Side-chain edits in a nanobody designed against a PqqD family protein

The target is a PqqD family protein from Eubacteriales. Its site consists of an exposed strand with flanking loops and an adjoining helical surface that mixes hydrophobic and charged side chains. All structures and binding outcomes described here come from computational prediction, and none has been measured.

Target sequence: MKLSPNFLIHVQDDEHLLIPVSDAKFSGVVRGNKTFGAIISCLKDETTEEGIVESLKAQFEGADEEVIKADVAKALSELRKIEAITD

Starting nanobody (VHH) sequence: EVQLVESGGGLVQPGGSLRLSCAASGFSASDSKMAWFRQAPGKEREFVAESLSGAMEIYGASVVGRFTMSRDDSKNTVYLQMNSLRAEDTAVYYCAASLDVKADGGFDYWGQGTLVTVSS

Backbone model:
């Protein structure tokens, strides 16, 4: 999986924005924190859900693995609903 | 028992602001997907905004740059700050929650709504 080319990543004032650049179904904006930013950074290149979880574990030392897995699964589910992920 | 109670609706002039509140009980709002929807007279219910555990927020195109979600975890409450209000923002606003990760994209719980009227 990776980020759809129909979305742009923009970082401003510690906010991570995902902005659509096509007239696809989704025409709104996604705004997220550092955790969200780490997830979409992994999606710049081909990866897997497990690869994202491992990357977050490395970045957020001491975080509960099960919490990271749940957060990643939820974020990916939402990103797929707006067609922000391609396989 | 899970409950969502909206408040803060009212009559406001175009260009004005309102803050809606959604008080949650029976579950932790900070651990849940929380959303705002609205329904104008004679129209289908429209997605406004959602917040996924504070990590991620999604806004509909009609409200981008004008509406902002926030949370107060000490009060188990989510907010919708509505700025630069327009007549087309007139609607009943509903708070919604999804507590289950396996939810099929719907929301399990809904408040009864709060009316926002934007009129001169």
């Amino acid at each position: 999986m990776k980020l759809s080319p129909n979305f742009l990543i923009h970082v401003q004032d510690d906010e991570h924005l995902l902005i659509p650049v096509s007239d696809a179904k989704f025409s709104g904006v996604v705004r997220g924190n550092k955790t969200f930013g780490a997830i979409i950074s992994c999606l710049k290149d081909e990866t897997t859900e497990e690869g994202i979880v491992e990357s977050l574990k490395a970045q957020f030392e001491g975080a509960d693995e099960e919490v990271i897995k749940a957060d990643v699964a939820k974020a990916l589910s939402e990103l797929r609903k707006i067609e922000a992920i391609t396989d | 028992e899970v409950q969502l109670v909206e408040s803060g609706g009212g009559l406001v002039q175009p260009g004005g602001s309102l803050r809606l509140s959604c008080a949650a009980s029976g579950f932790s709002a900070s651990d849940s997907k929380m959303a705002w929807f609205r329904q104008a007279p004679g129209k289908e219910r429209e997605f406004v905004a959602e917040s996924l555990s504070g990590a991620m927020e999604i806004y509909g195109a009609s409200v981008v740059g004008r509406f902002t979600m926030s949370r107060d975890d000490s009060k188990n409450t989510v907010y919708l700050q509505m700025n630069s209000l327009r007549a087309e923002d007139t609607a009943v606003y509903y708070c919604a929650a999804s507590l289950d990760v396996k939810a099929d994209g719907g929301f399990d719980y809904w408040g009864q709504g709060t009316l926002v009227t934007v009129s001169s």

Residues are numbered sequentially along each chain, not by an antibody scheme. In the starting model, binder CDR2 residues A55, E57 and Y59 form backbone hydrogen bonds with target N33, R31 and V29, respectively, while binder M56 rests against target V30, F36, E78 and L79. Every edit is made in the binder, and each variant is compared with its parent, the best design up to that point.

1. The S53Y+M56F variant is predicted to be a worse binder than the parent, which is retained. In the parent, S53 only grazes target K74, whereas M56 occupies a largely hydrophobic patch. The variant cannot be placed reliably on the target, so its contacts offer no explanation and neither edit can be singled out.

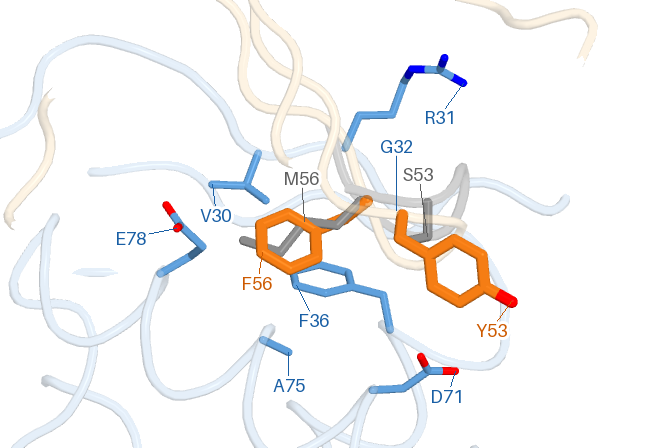
S53Y+M56F near target V30, F36, D71 and E78, with old side chains in gray, new ones in orange and target residues in blue. These views use one predicted model apiece and draw its polar contacts as dashes; the discussion ignores those that don't recur across predictions.

2. Given K33T+A55I, the binder is expected to bind the target better, and this variant becomes the parent. I55 keeps the backbone bond to target N33 and adds packing against target T35, F36 and D71. T33 gives up a salt bridge to target E78 but removes a positive charge near target K81, which now pairs with binder E50. Either change could account for the gain.

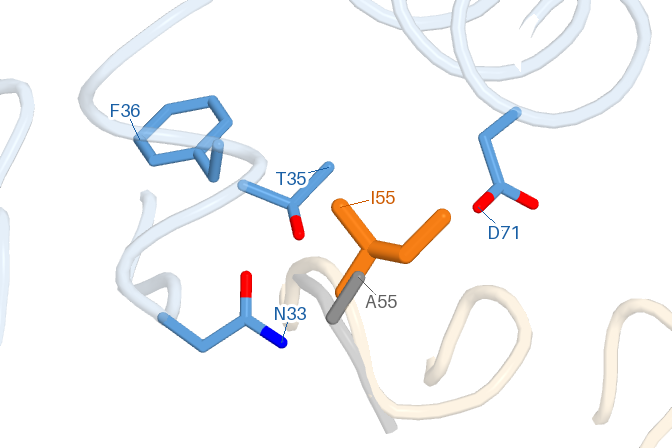
A55I beside target N33, T35, F36 and D71.

3. Introduced into the binder, I55N lowers the predicted affinity and is discarded. Asparagine hydrogen-bonds to target N33 and D71 but loses the packing on F36 and D71, and the salt bridge from binder E50 to target K81 disappears. Added polar bonds apparently do not replace the nonpolar fit of isoleucine.

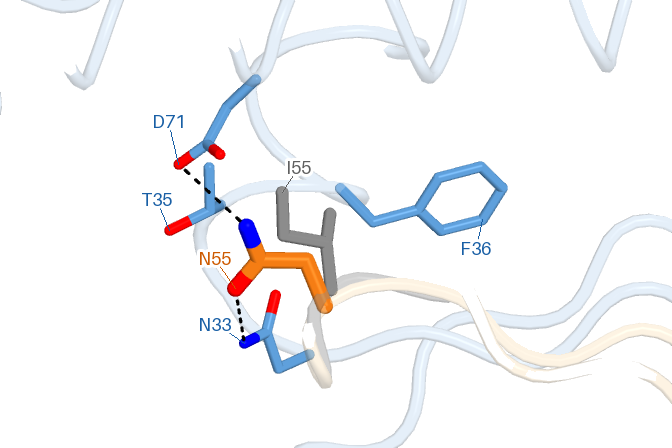
I55N beside target N33, T35, F36 and D71.

4. With K102R applied, modelled binding is maintained, and the parent stands. The CDR3 lysine only brushes target S77 and the arginine finds no lasting partner, consistent with a peripheral position.

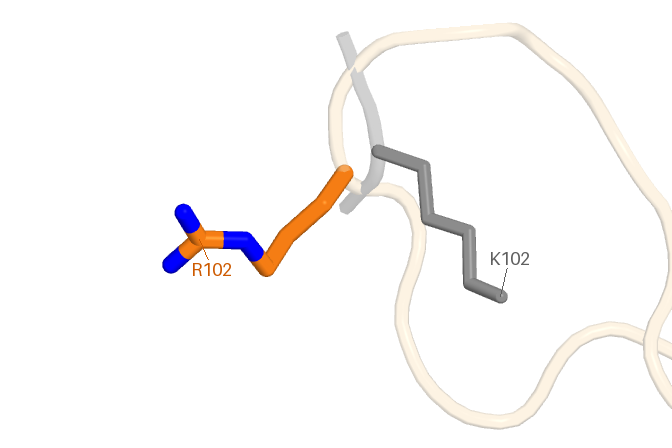
K102R, with no target residue close enough to be drawn.

5. Following I55W+Y59N+G105A, the complex is computed to be less stable, and the edits are dropped. W55 reaches further, to target I39 and A75, N59 keeps the backbone bond to target V29, and A105 loses a marginal contact with target K81. Binder E50, L52 and G54 each lose a contact, so the bulky indole may displace its neighbours, although its effect is not isolated.

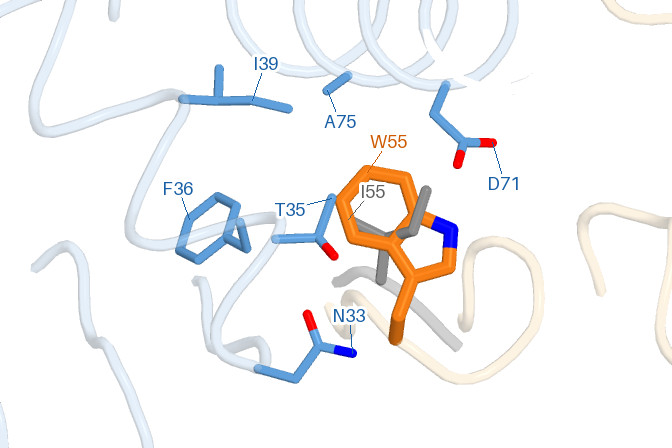
I55W among target T35, F36, I39, D71 and A75.

6. If the binder takes on L52Y+G54D, its engagement is predicted to be enhanced, and both edits are carried forward. Y52 still lies against target K74 but leaves A75, while D54 retains the backbone bond to target N33. Binder T33 now packs against target K74 and hydrogen-bonds to it, as binder D31 lets go. This rearrangement may underlie the gain, which cannot be assigned to one edit.

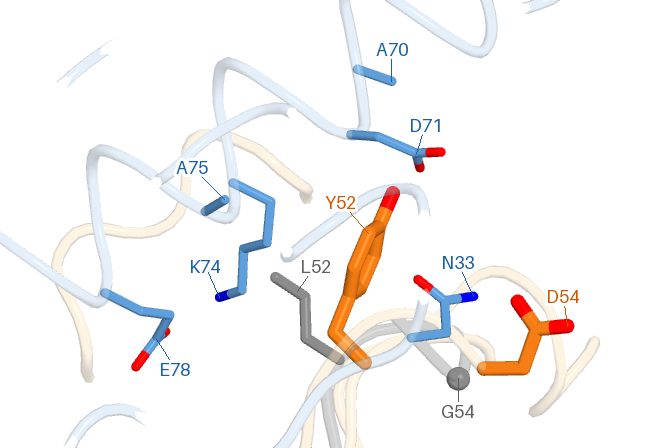
L52Y+G54D near target N33, D71, K74 and A75.

7. The D54F+I58Y variant is predicted to be a far worse binder than the parent and is rejected. F54 keeps the backbone bond to target N33, and Y58 adds target I82 to its contacts with F26 and V30, but binder T33 loses its hold on target K74. The larger rings may shift the binder, though the contacts do not fully explain so large a drop.

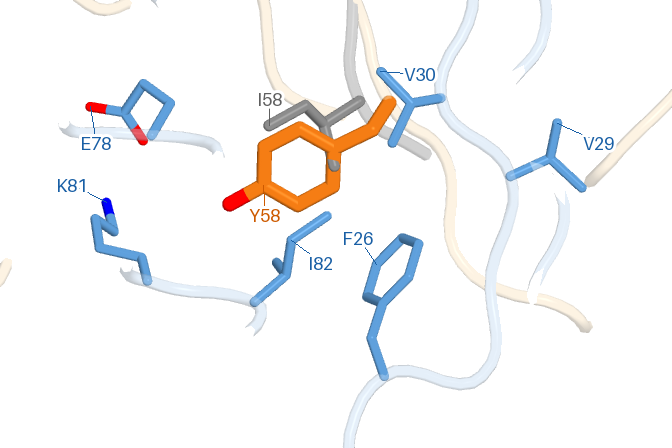
I58Y near target F26, V30 and I82.

8. Given S53K, the binder is expected to bind better, and the edit joins the parent. Serine has no persistent contact, whereas lysine forms a salt bridge with target D71, which also gains a hydrogen bond from binder Y52. A long, positive side chain appears well suited to this acidic spot on the helix.

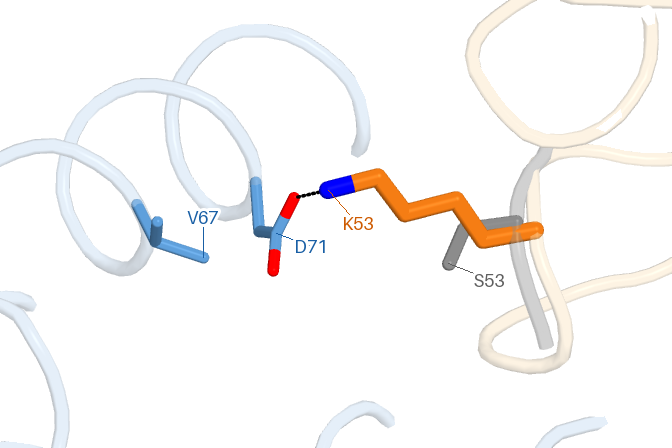
S53K near target V67 and D71.

9. Introducing V101I+K102R improves the predicted affinity, and both edits are kept. Valine contacts only target K74, while the longer isoleucine spans A73, K74 and S77. R102 has no stable partner and was neutral alone in variant 4, so the wider packing of I101 is the likelier cause.

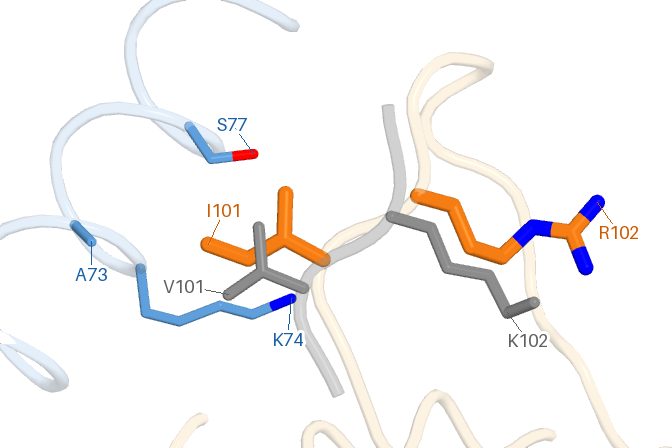
V101I+K102R near target A73, K74 and S77.

10. With I55Y+Y59R applied, modelled binding is greatly reduced, and the parent is unchanged. Y55 extends to target I39 and A75, much as tryptophan does. R59 keeps its backbone bond but stops packing against target V29 and brings a positive charge close to target R31. Crowding at binder position 55 and repulsion at 59 are both plausible.

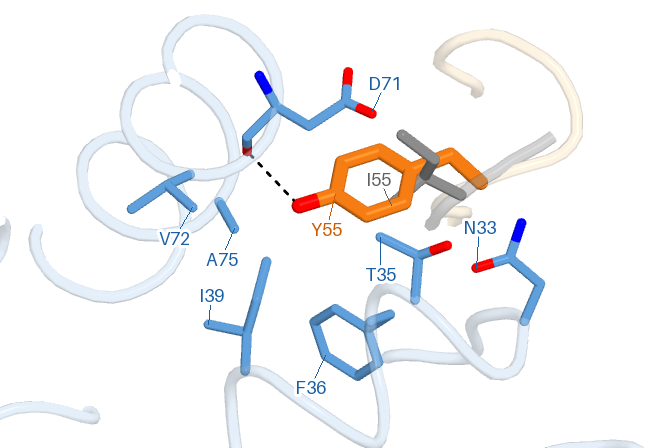
I55Y among target T35, F36, I39, D71 and A75.

11. Following Y52L+Y59H, the complex is computed to be less stable, so both tyrosines stay. L52 touches target K74 and A75 but loses the hydrogen bond and packing with D71. H59 holds the backbone of target V29 without packing against that residue. Either loss could matter, as could that of the hydrogen bond from binder T33 to target K74.

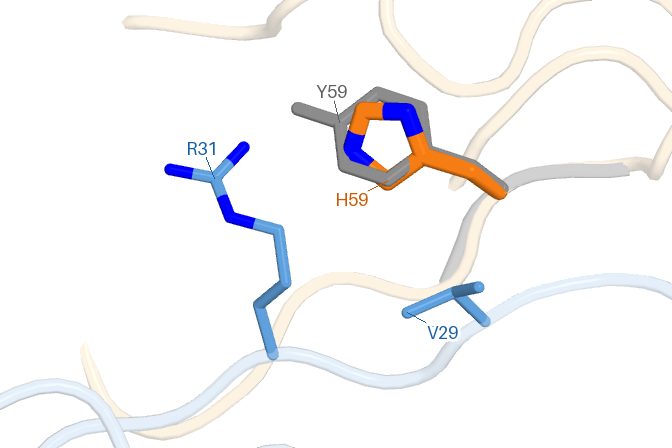
Y59H beside target V29 and R31.

12. If the binder takes on Y52E+Y59E, its engagement is predicted to be impaired, and the pair is set aside. The glutamates form salt bridges with target K74 and R31, respectively, but the tyrosine side-chain contacts with target D71 and V29 vanish, and E52 lies near the like charge of target E78. The new ion pairs seem not to offset these costs.

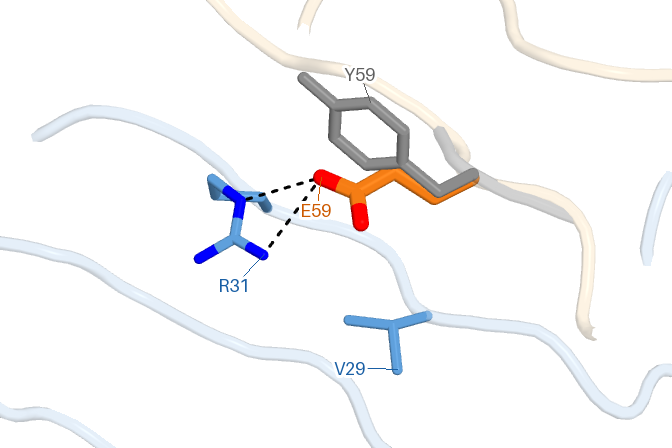
Y59E beside target V29 and R31.

13. The T33I+Y52R variant is predicted to be a much poorer binder than the parent and is not kept. I33 exchanges its contacts with target K74 for packing on E78. R52 loses target D71 and sits close to the positive K74, while the salt bridge from binder K53 to target D71 breaks. Disruption of this polar network probably contributes.

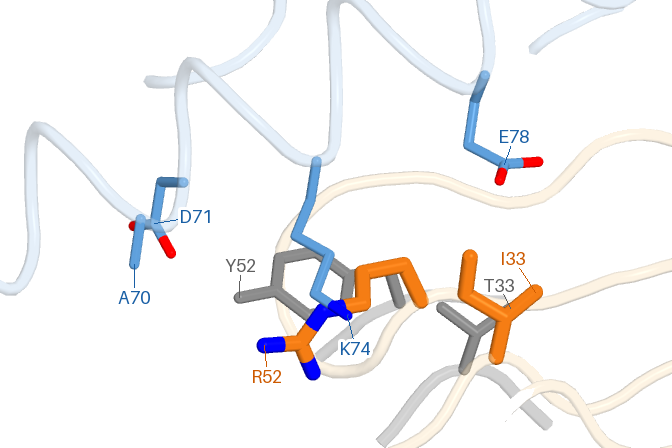
T33I+Y52R near target A70, D71, K74 and E78.

14. Given T33V+I101W, the binder is expected to bind about as well as the parent, which remains in place. V33 loses the hydrogen bond to target K74 but packs against both K74 and E78, and binder M56 gains target L79. W101 loses the helix contacts of isoleucine. Gains and losses may cancel.

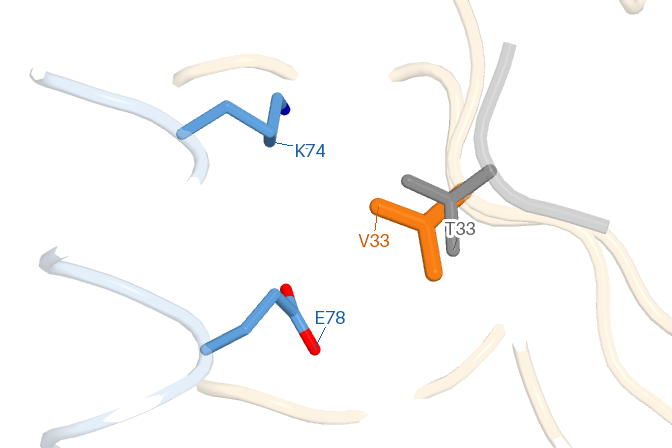
T33V beside target K74 and E78.

15. Introducing D100R conserves the predicted affinity, and the edit is not adopted. Aspartate only skims target K74 and arginine makes no sustained contact, which may be why reversing the charge matters so little.

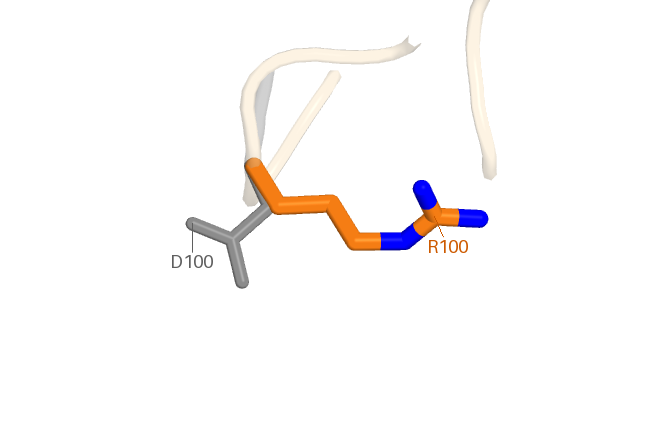
D100R, with no target residue near enough to be shown.

16. With S32A+T33V+D100R applied, modelled binding is enhanced, and all three edits pass into the parent. V33 moves from target K74 to E78, while binder positions 32 and 100 still make little or no contact. Binder E50 trades its salt bridge with target K81 for packing on E78, binder M56 gains target L79, and the backbone of binder L99 bonds to target K74. D100R is neutral alone, but the source of the gain is otherwise unresolved.

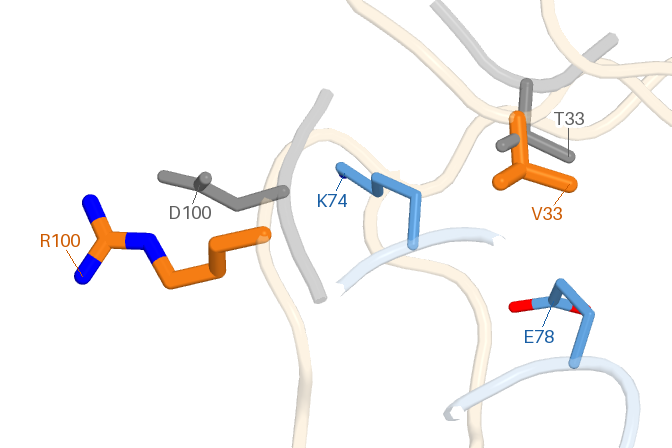
T33V+D100R near target K74 and E78.

17. Following V33F+E50I, the complex is computed to be about equally stable, and the parent is retained. F33 covers target K74 as well as E78. I50 removes a negative charge beside target E78 but also most of the contact there, and binder M56 loses target L79, so the effects may balance.

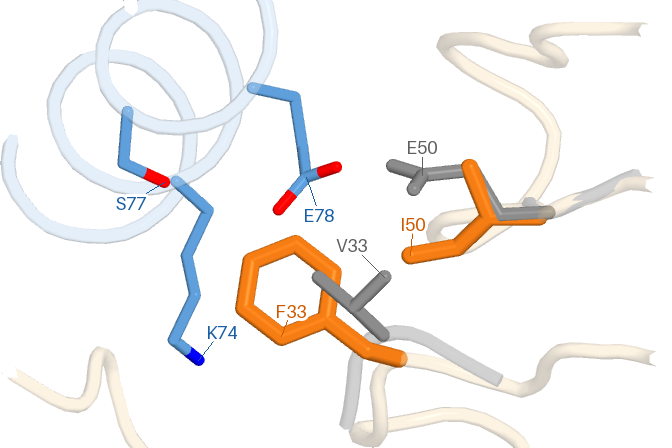
V33F+E50I near target K74, S77 and E78.

18. If the binder takes on D54N+G105R, its engagement is predicted to be preserved, and neither edit is kept. N54 makes the same backbone bond to target N33. R105 lies against target K81, whose hydrogen bond passes from the backbone of binder residue 105 to that of D104, leaving a similar interface.

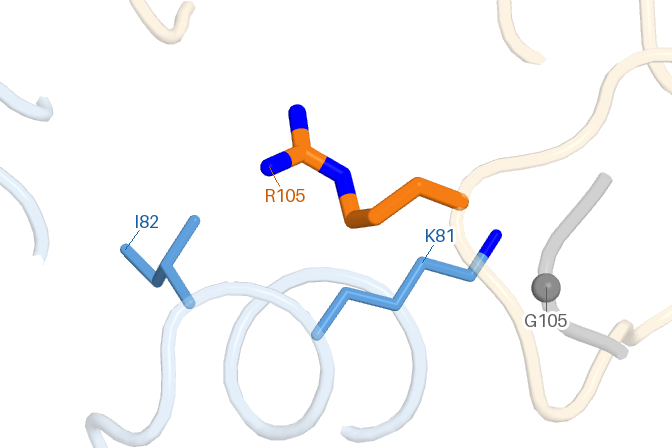
G105R beside target K81 and I82.

The best design overall is variant 16, which carries S32A+K33V+L52Y+S53K+G54D+A55I+D100R+V101I+K102R relative to the start. It is predicted to bind far better than the starting nanobody, and its interface is modelled with confidence.

Final sequence: EVQLVESGGGLVQPGGSLRLSCAASGFSASDAVMAWFRQAPGKEREFVAESYKDIMEIYGASVVGRFTMSRDDSKNTVYLQMNSLRAEDTAVYYCAASLRIRADGGFDYWGQGTLVTVSS

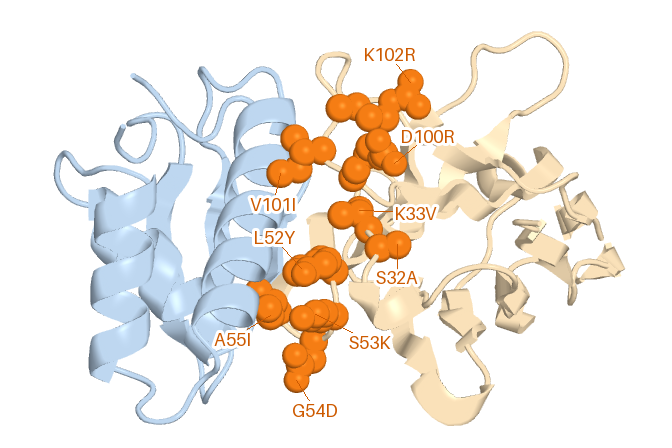
The final complex, with the target in pale blue, the binder in pale orange and side chains that differ from the start as orange spheres.

The predictions favor an interface carried by CDR2, with the backbone of binder residues 55, 57 and 59 paired to target N33, R31 and V29, and binder E57 forming a salt bridge to target R31. Binder position 55 does best with a medium-sized hydrophobic side chain, isoleucine, against target T35 and F36. Binder M56, I58 and Y59 supply the neighbouring packing, although they are only ever replaced alongside other edits. On the helix, the models favor binder Y52 and K53 at target D71, and binder I101 across target A73, K74 and S77. An uncharged residue appears to suit binder position 33, while positions 100 and 102 tolerate the substitutions tried. The predictions argue against asparagine at binder position 55 and, with the caution due to combined edits, against aromatic rings at 55, 56 or 58, loss of the tyrosines at 52 and 59, and arginine at those two positions, where it meets target K74 or R31.